Designing a nanobody against a Rho-binding antiterminator

The target was the Rho-binding antiterminator from Pseudoteredinibacter isoporae, possibly just one domain of it. The site consisted of several strands and an adjoining loop.

Target sequence: MLSCQIYDVLELCCIYHLAIKVELESGQCVHGVPSDLGKDHSGDEILEILLHAVPSKTKHAIKLSQIVSIEALVQNPHFDKVEFLPENKK

Starting nanobody: QVQLQESGGGVVGPGGSLRLACAFSGRISILLAIAWFRQTPGEERDFVAAIEWEGGLTSYGDFVEGRFTITRDNAKNTVNLQMNFLKPEDTADYYCAAARRGGPPGEYAYWGQGTQVTVSS

Here is the predicted structure of the unmutated complex.
């Protein structure tokens, strides 16, 4: 379970359309603009992100449990980088 | 600050294969992604494929339908597009492009000169 502070940062990214880099446990990175928080058909919590590298508004779904960190791609007043601590991934 | 040069274009029959390469140089620290686009005369540029610099996430245009594969070769400093099962409608000028970190989403700032792919029926 992610802390309330992490959920707040993710929600801010969605509200303010903050471009971020998401680092996953696999080592994969995803760059884009978060659009929504939700759940997939299995009930897993997800972040929907509009991929930065694709000219259309192609959405990519990321399971919150797989995220290691998020980092702002453009300076903003809310955050620079947030680490998802291991105890927050249950 | 990033230079791109395409190669590998040519003429091939329907169902054939070609492998395009995009040689890149310059300030690679600013790169977010390298992509392939294509354009036929009188039409807008179509997104073909992209690979994100960090982590290697790949994305494809819908018309690709699993026929193309984008890869990165760090030893050769290239991003390659393997094109299989080519159709006449794939005939176009193919362009390599790079998006910079911190640029507007979906925008590509650096472009190569293009390489022609012709699939003759």
């Amino acid at each position: 379970m992610l802390s309330c502070q992490i959920y707040d940062v993710l929600e801010l990214c969605c509200i303010y359309h903050l471009a971020i880099k998401v680092e996953l446990e696999s080592g994969q990175c995803v760059h884009g603009v978060p659009s929504d928080l939700g759940k997939d058909h299995s009930g897993d919590e997800i972040l929907e992100i509009l991929l930065h590298a694709v000219p259309s508004k192609t959405k990519h779904a990321i399971k919150l449990s797989q995220i290691v960190s998020i980092e702002a791609l453009v300076q903003n007043p809310h955050f620079d980088k947030v680490e998802f601590l291991p105890e927050n991934k249950k | 600050q990033v230079q791109l040069q395409e190669s590998g274009g040519g003429v091939v029959g329907p169902g054939g294969s070609l492998r395009l390469a995009c040689a890149f140089s310059g300030r690679i620290s600013i790169l977010l992604a390298i992509a392939w686009f294509r354009q036929t005369p009188g039409e807008e540029r179509d997104f073909v494929a992209a690979i994100e610099w960090e982590g290697g996430l790949t994305s494809y245009g819908d018309f690709v339908e699993g026929r193309f594969t984008i890869t990165r070769d760090n030893a050769k400093n290239t991003v390659n597009l393997q094109m299989n099962f080519l159709k006449p409608e794939d005939t176009a000028d193919y362009y390599c492009a790079a998006a910079r970190r911190g640029g507007p989403p979906g925008e590509y700032a650096y472009w190569g000169q293009g390489t022609q792919v012709t699939v003759s029926s």

Numbering runs sequentially along each chain, without an antibody scheme. All structures and binding changes were computed, and none was checked by experiment.

Initially, the binder's CDR2 lay against the strands carrying target Lys21 and Gln28 to His31, while its CDR3 and framework met the target loop from His52 to Pro55. Each candidate was made from the running best, beginning with this design.

Candidate 1 changed binder Leu57 to Met and Ser59 to Tyr, both in CDR2. Leu57 had rested against target Gln28 and Val30, while Ser59 grazed Leu51 and Val54. For this pair, predicted binding was higher, and both were kept. Met57 retained the leucine's contacts, and Tyr59 lay across target Leu51, Ala53 and Val54. Covering that hydrophobic patch may have helped, though neither mutation was tried alone.

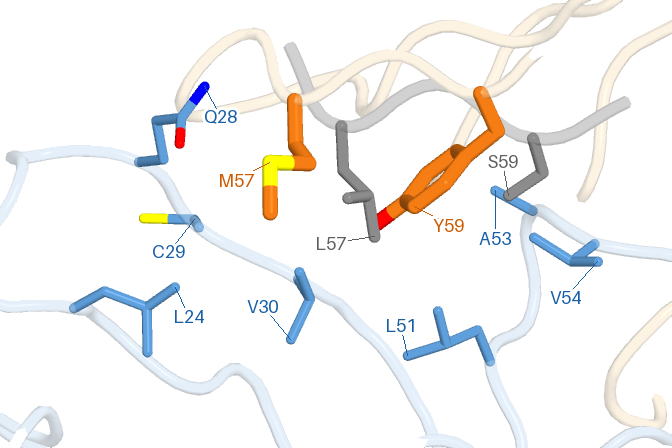
Leu57 to Met and Ser59 to Tyr, with old side chains gray, new ones orange, and target residues including Val30, Leu51 and Val54 blue. Here and below, any dashes link polar atoms that lie close in one sampled model; the text goes by what most predictions agree on, which may be fewer bonds.

Candidate 2 changed Glu52 to Leu and Met57 to Phe. Glu52, in CDR2, had touched target Val30 and hydrogen-bonded to the backbone and side chain of His31, while Met57 met Gln28 and Val30. Afterward, the binder was predicted to hold on far more loosely than the running best. No reliable complex emerged, leaving the cause uncertain.

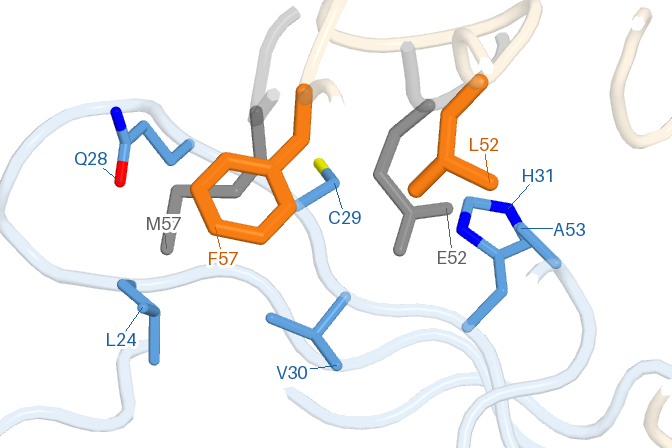
Glu52 to Leu and Met57 to Phe beside target Gln28, Val30 and His31.

Candidate 3 changed Gly55 to Glu in CDR2 and Glu107 to Leu in CDR3. Gly55 had skimmed target Gly27 to Cys29, and Glu107 had brushed target His52. In terms of predicted binding, this was a large step backward, with no dependable placement. A side chain at position 55 might have crowded the strand or strained the binder's loop.

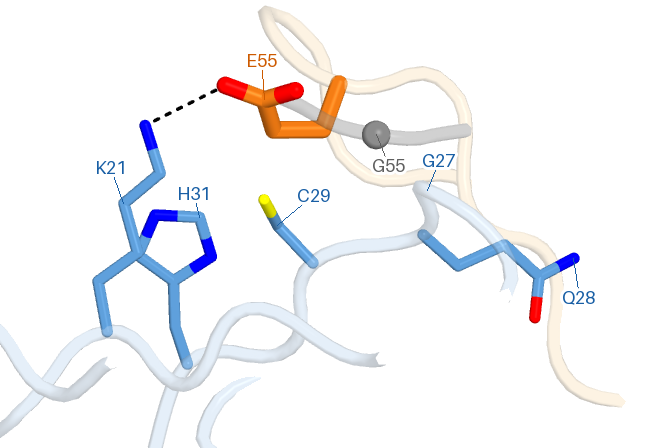
Gly55 to Glu near target Gly27, Gln28 and Cys29.

Candidate 4 changed Tyr59 to Asn and, in CDR3, Pro104 to Thr. The tyrosine had covered target Leu51, Ala53 and Val54, while the proline hardly reached His52. The pair seemed strongly unfavorable to modelled binding. Thr104 remained peripheral, Asn59 touched only target Val54, and binder Ala33 and Ala50 lost target Ala53. Leaving that patch less covered probably contributed.

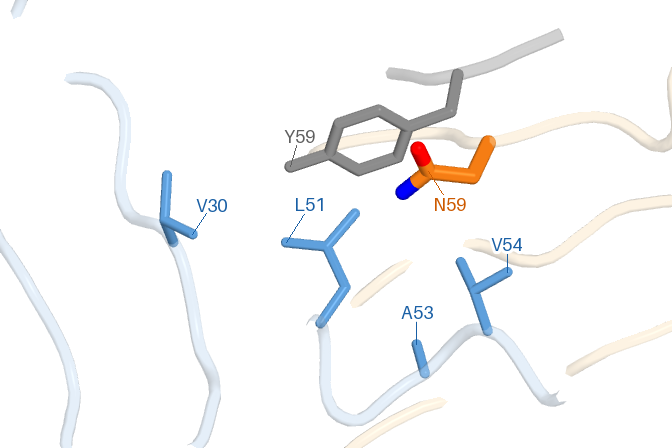
Tyr59 to Asn beside target Leu51, Ala53 and Val54.

Candidate 5 changed Leu32 to Phe in CDR1 and Tyr59 to Met. Leu32 had contacted target His31, His52 and Leu73, and Tyr59 the patch around target Ala53. Predicted binding was sharply reduced. The binder's position was too uncertain for contacts to explain why.

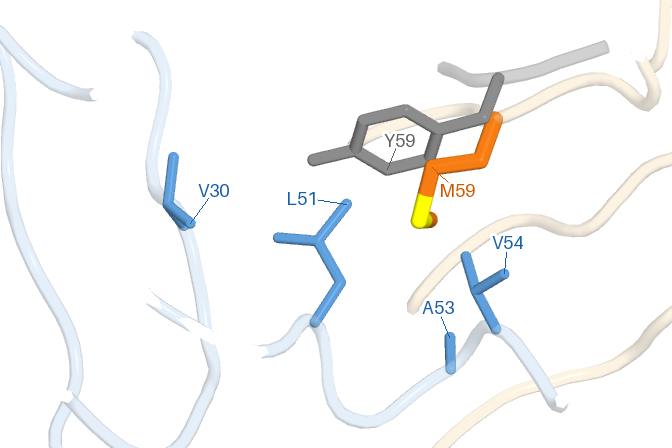
Tyr59 to Met beside target Leu51, Ala53 and Val54.

Candidate 6 changed Trp53 to Leu and Met57 to Tyr in CDR2. Trp53 had no consistent partner, while Met57 sat against target Gln28 and Val30. Computed affinity moved upward, making this the running best. Leu53 also lacked a partner, but Tyr57 added target Leu24, and binder Glu54 settled against target Lys21 and Cys29. The broad ring plausibly suited the strand surface, although an indirect effect of Leu53 remained possible.

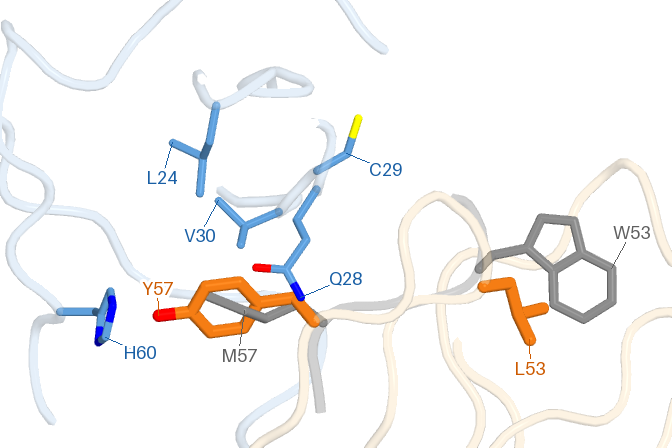
Met57 to Tyr and Trp53 to Leu, with target Leu24, Gln28 and Val30.

Candidate 7 changed Glu52 to Leu, Glu54 to Asp and Pro105 to Phe. Glu52 had hydrogen-bonded to target His31, Glu54 in CDR2 formed a salt bridge with target Lys21, and Pro105 in CDR3 touched target Val33 and Leu50. For this trio, predicted binding was much lower. Without a trustworthy structure, the effects could not be separated.

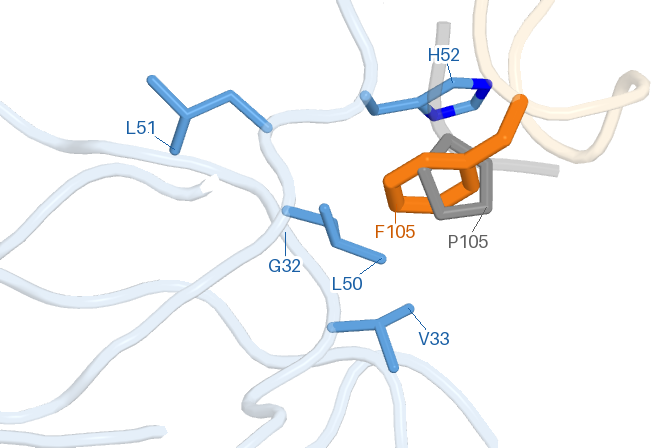
Pro105 to Phe near target Val33, Leu50 and His52.

Candidate 8 changed Glu52 to Phe and Pro105 to Lys. The glutamate had engaged target Val30 and His31, and the proline Val33 and Leu50. The binder was then expected to grip far more loosely than the running best. It found no convincing orientation, so neither mutation could be singled out.

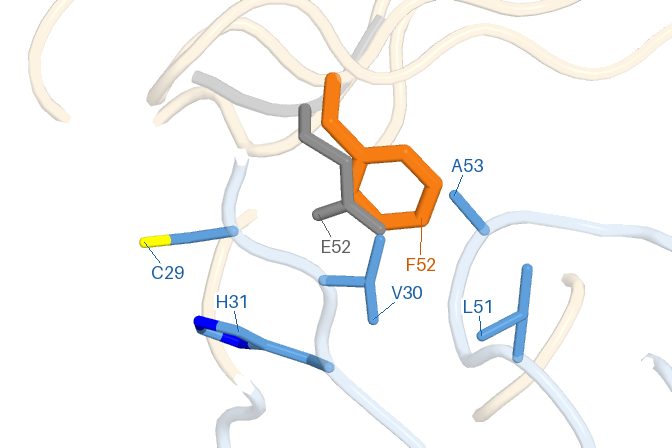
Glu52 to Phe beside target Val30, His31, Leu51 and Ala53.

Candidate 9 changed Glu54 to Asp and Gly55 to Gln. Besides its salt bridge, Glu54 had leaned on target Lys21 and Cys29, while Gly55 skirted Gly27 to Cys29. This was a major setback for predicted binding. Asp54 kept only the salt bridge, Gln55 met target Cys29, binder Tyr57 lost target Leu24, and binder Gly106 lost a backbone hydrogen bond to target Leu51. The shorter acid and bulkier neighbor may have shifted the whole fit.

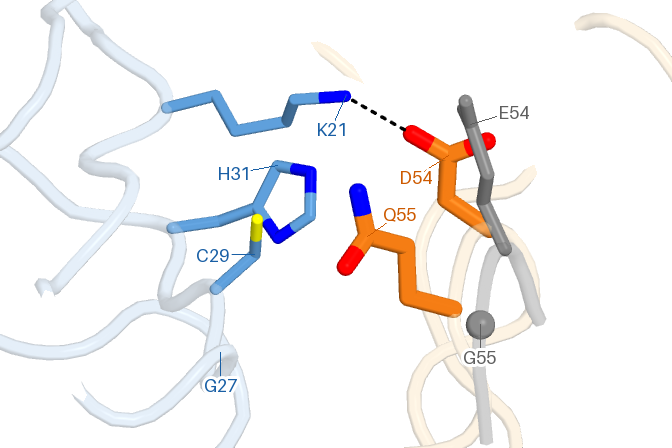
Gly55 to Gln and Glu54 to Asp near target Lys21 and Cys29, with the old binder laid onto the new pose.

Candidate 10 changed Glu54 to Asp and Gly55 to Leu, again replacing the residues facing target Lys21 and Gly27 to Cys29. In the predictions, the pair appeared highly unfavorable to binding and gave no well-defined complex. Charged, polar and hydrophobic replacements had now all fared badly at position 55, suggesting a need for glycine, though each had a companion mutation.

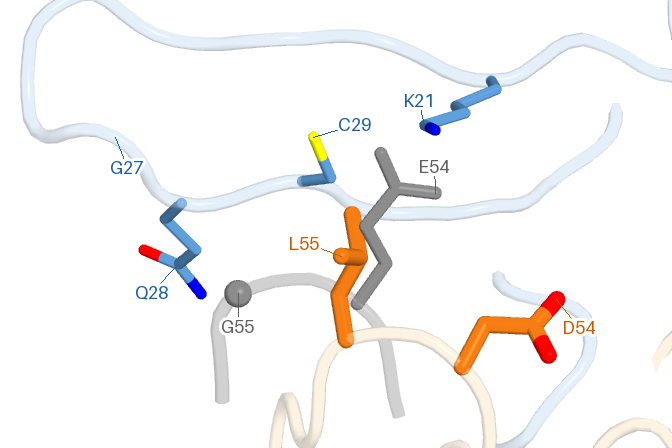
Gly55 to Leu and Glu54 to Asp near target Lys21, Gly27 and Cys29.

Candidate 11 changed Leu32 to Ile and Tyr57 to Asn. Leu32 had touched target His31 and His52, and Tyr57 had covered target Leu24, Gln28 and Val30. Modelled binding was greatly reduced. Ile32 kept both contacts, while Asn57 hydrogen-bonded to target Gln28 and the Cys29 backbone, and binder Glu52 and Glu54 lost some strand contacts. The new hydrogen bonds apparently could not replace the ring's coverage.

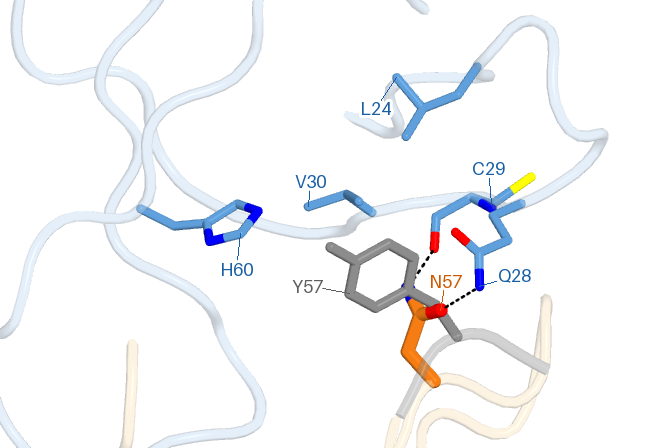
Tyr57 to Asn beside target Leu24, Gln28, Cys29 and Val30.

Candidate 12 changed Gly102 to Lys and Pro105 to Gln in CDR3. Gly102 had grazed target Val74, and Pro105 had rested on target Val33 and Leu50. Predicted affinity moved downward. Lys102 only brushed target Leu73, whereas Gln105 hydrogen-bonded to target Lys57 and the backbone of Leu51, Val54 and Ser56. However, binder Gly103 and Gly106 lost backbone hydrogen bonds to target His52 and Leu51 respectively, perhaps outweighing those additions.

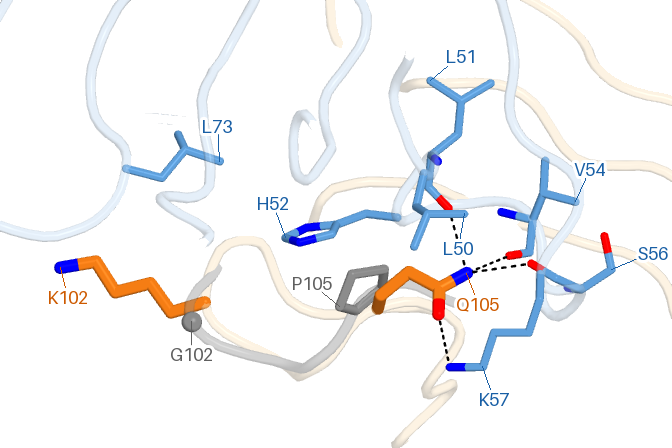
Pro105 to Gln and Gly102 to Lys, with target Leu51, Val54, Ser56, Lys57 and Leu73.

Candidate 13 changed Leu32 to Ile and Glu54 to Ser. The leucine had met target His31 and His52, and the glutamate Lys21 and Cys29. For these mutations, computed binding was lower. Ile32 again preserved its contacts, and Ser54 hydrogen-bonded to target Lys21 and, backbone to backbone, to Cys29. Giving up the salt bridge was the likeliest cost.

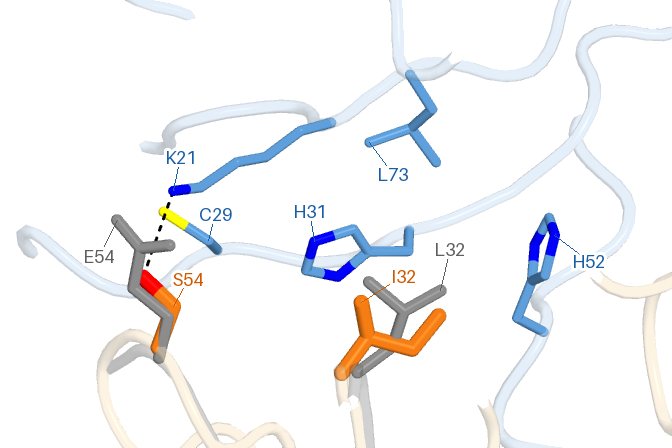
Glu54 to Ser and Leu32 to Ile, with target Lys21, Cys29, His31 and His52.

Candidate 14 changed Leu32 to Ile, Glu52 to Arg and Gly106 to Asp. The first two had contacted target His31, while Gly106 in CDR3 made backbone hydrogen bonds with target Leu51 and His52. The predicted hold was far looser than that of the running best, with no credible arrangement. Arginine near target Lys21 might have been repelled, or aspartate might have disturbed the close backbone pairing.

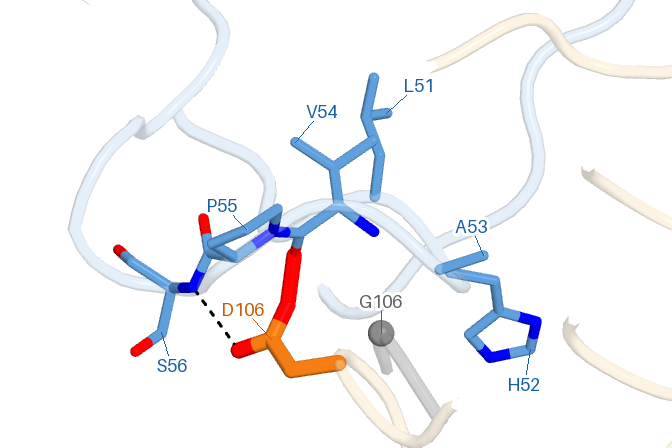
Gly106 to Asp beside target Leu51, His52 and Ala53.

Candidate 15 changed Ala33 to Ile in CDR1, Gly55 to Tyr and Tyr57 to Glu. Ala33 had touched target Ala53, Gly55 had skimmed target Gly27 to Cys29, and Tyr57 had covered target Leu24, Gln28 and Val30. Predicted binding took a large step backward, and the placement was unresolved. Crowding and a charge on a largely hydrophobic surface were both plausible causes.

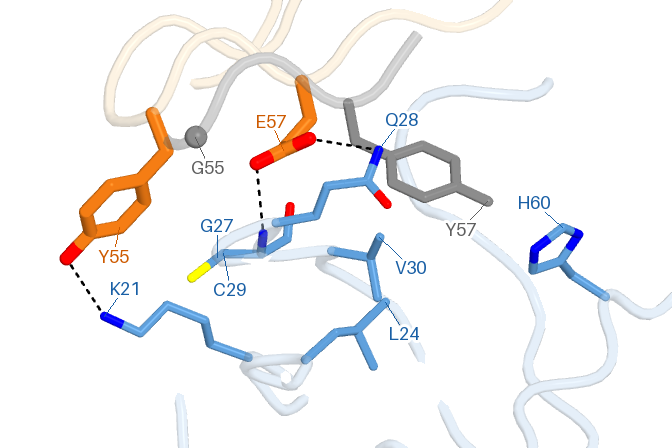
Tyr57 to Glu and Gly55 to Tyr near target Leu24, Gly27, Gln28 and Val30.

Candidate 16 changed Glu52 to Phe, Tyr59 to Ser and, in CDR3, Ala99 to Leu. Glu52 had engaged target Val30 and His31, Tyr59 had covered target Leu51, Ala53 and Val54, and Ala99 scarcely reached target His52. The combination appeared favorable to predicted binding and became the running best.

Phe52 spanned target Val30, His31, Leu51 and Ala53, Leu99 pressed against target His52 and Ala53, and Ser59 hydrogen-bonded to target His60. Binder Tyr57 and Phe47 also picked up target Leu51 and Val54 respectively, so the patch vacated by Tyr59 stayed covered. Since Phe52 had fared badly in candidate 8, context evidently mattered. Perhaps the smaller Ser59 made room for its ring.

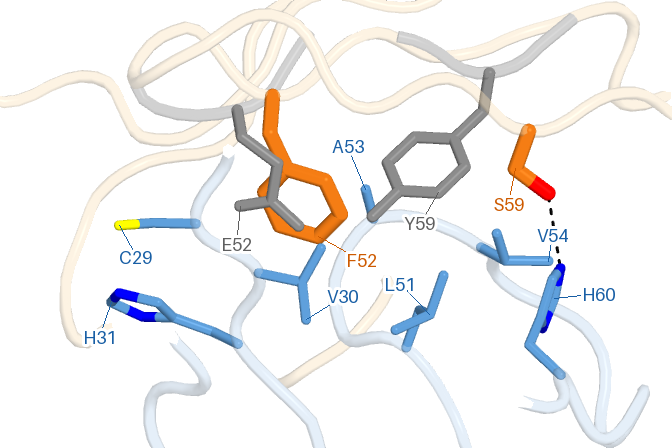
Glu52 to Phe and Tyr59 to Ser, with target Val30, His31, Leu51, Ala53 and His60.

Candidate 17 changed Gly102 to Asn and Pro105 to Lys. Gly102 now had no regular partner, and Pro105 lay against target His52. Predicted binding was essentially unchanged, and neither mutation was kept. Asn102 remained unengaged and Lys105 met the same histidine, which probably explained the tie.

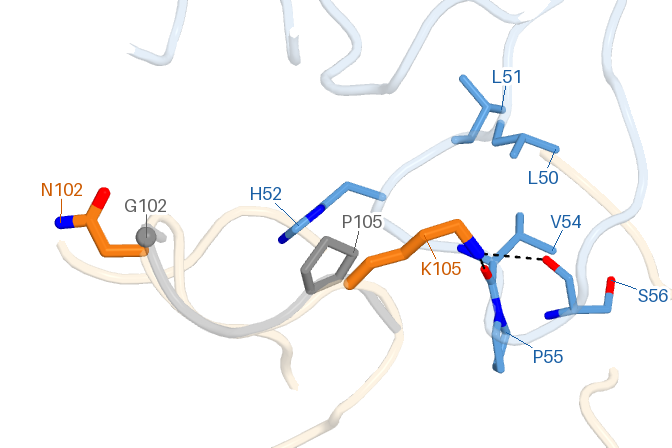
Pro105 to Lys and Gly102 to Asn, with target Leu50, His52 and Val54.

Candidate 18 changed Arg101 to Ile, Gly102 to Asn and Pro105 to Lys in CDR3. Arg101 had grazed target His31, Gly102 was free, and Pro105 touched target His52. Computed affinity hardly moved, so the running best stood. Ile101 and Asn102 stayed peripheral, while Lys105 added target Leu50 and hydrogen bonds to the Val54 and Ser56 backbone. Those bonds may merely have replaced ones to water.

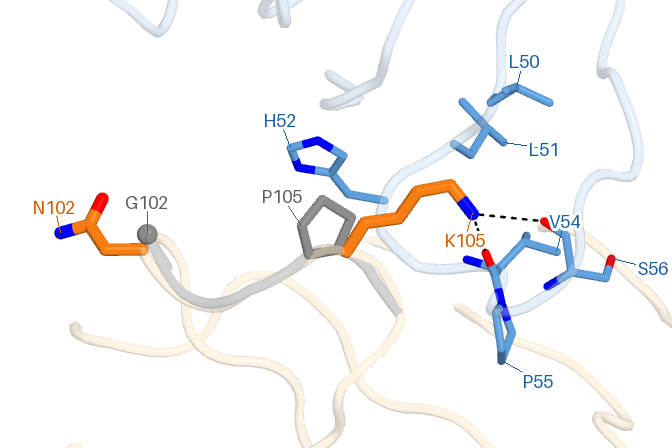
Pro105 to Lys and Gly102 to Asn, with target Leu50, His52, Val54 and Ser56.

The overall best was candidate 16, predicted to bind far better than the start. It carried Glu52 to Phe, Trp53 to Leu, Leu57 to Tyr and Ala99 to Leu, with position 59 back at serine.

Final sequence: QVQLQESGGGVVGPGGSLRLACAFSGRISILLAIAWFRQTPGEERDFVAAIFLEGGYTSYGDFVEGRFTITRDNAKNTVNLQMNFLKPEDTADYYCAALRRGGPPGEYAYWGQGTQVTVSS

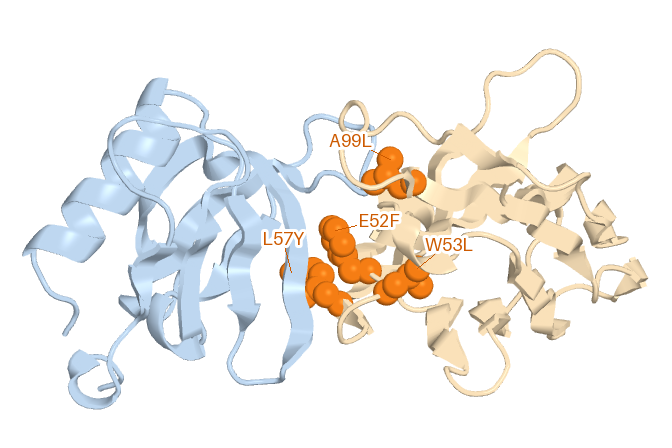
The final complex, with the target pale blue, the binder pale orange and side chains differing from the start as orange spheres.

Taken together, the predictions favored hydrophobic coverage from target Leu24 and Val30 across to Leu51 through Pro55. Aromatics at binder positions 52 and 57 supplied it, along with Leu99 and framework Phe37 and Phe47. A small residue at 59 suited the design in which those neighbors covered the patch. Around this core, the favored binder kept Glu54 paired with target Lys21, Gly106 bonded to the backbone of target His52, and Tyr108 bonded to that of target Ala53.

The predictions argued against adding a side chain at binder position 55, shortening or neutralizing Glu54, or putting Asn or Glu at 57. Positions 101, 102 and 105 tolerated the changes tried in the best design, but extra hydrogen bonds there brought no predicted gain. Because mutations always came in groups, these preferences applied most firmly to combinations, above all at positions 52, 59 and 99.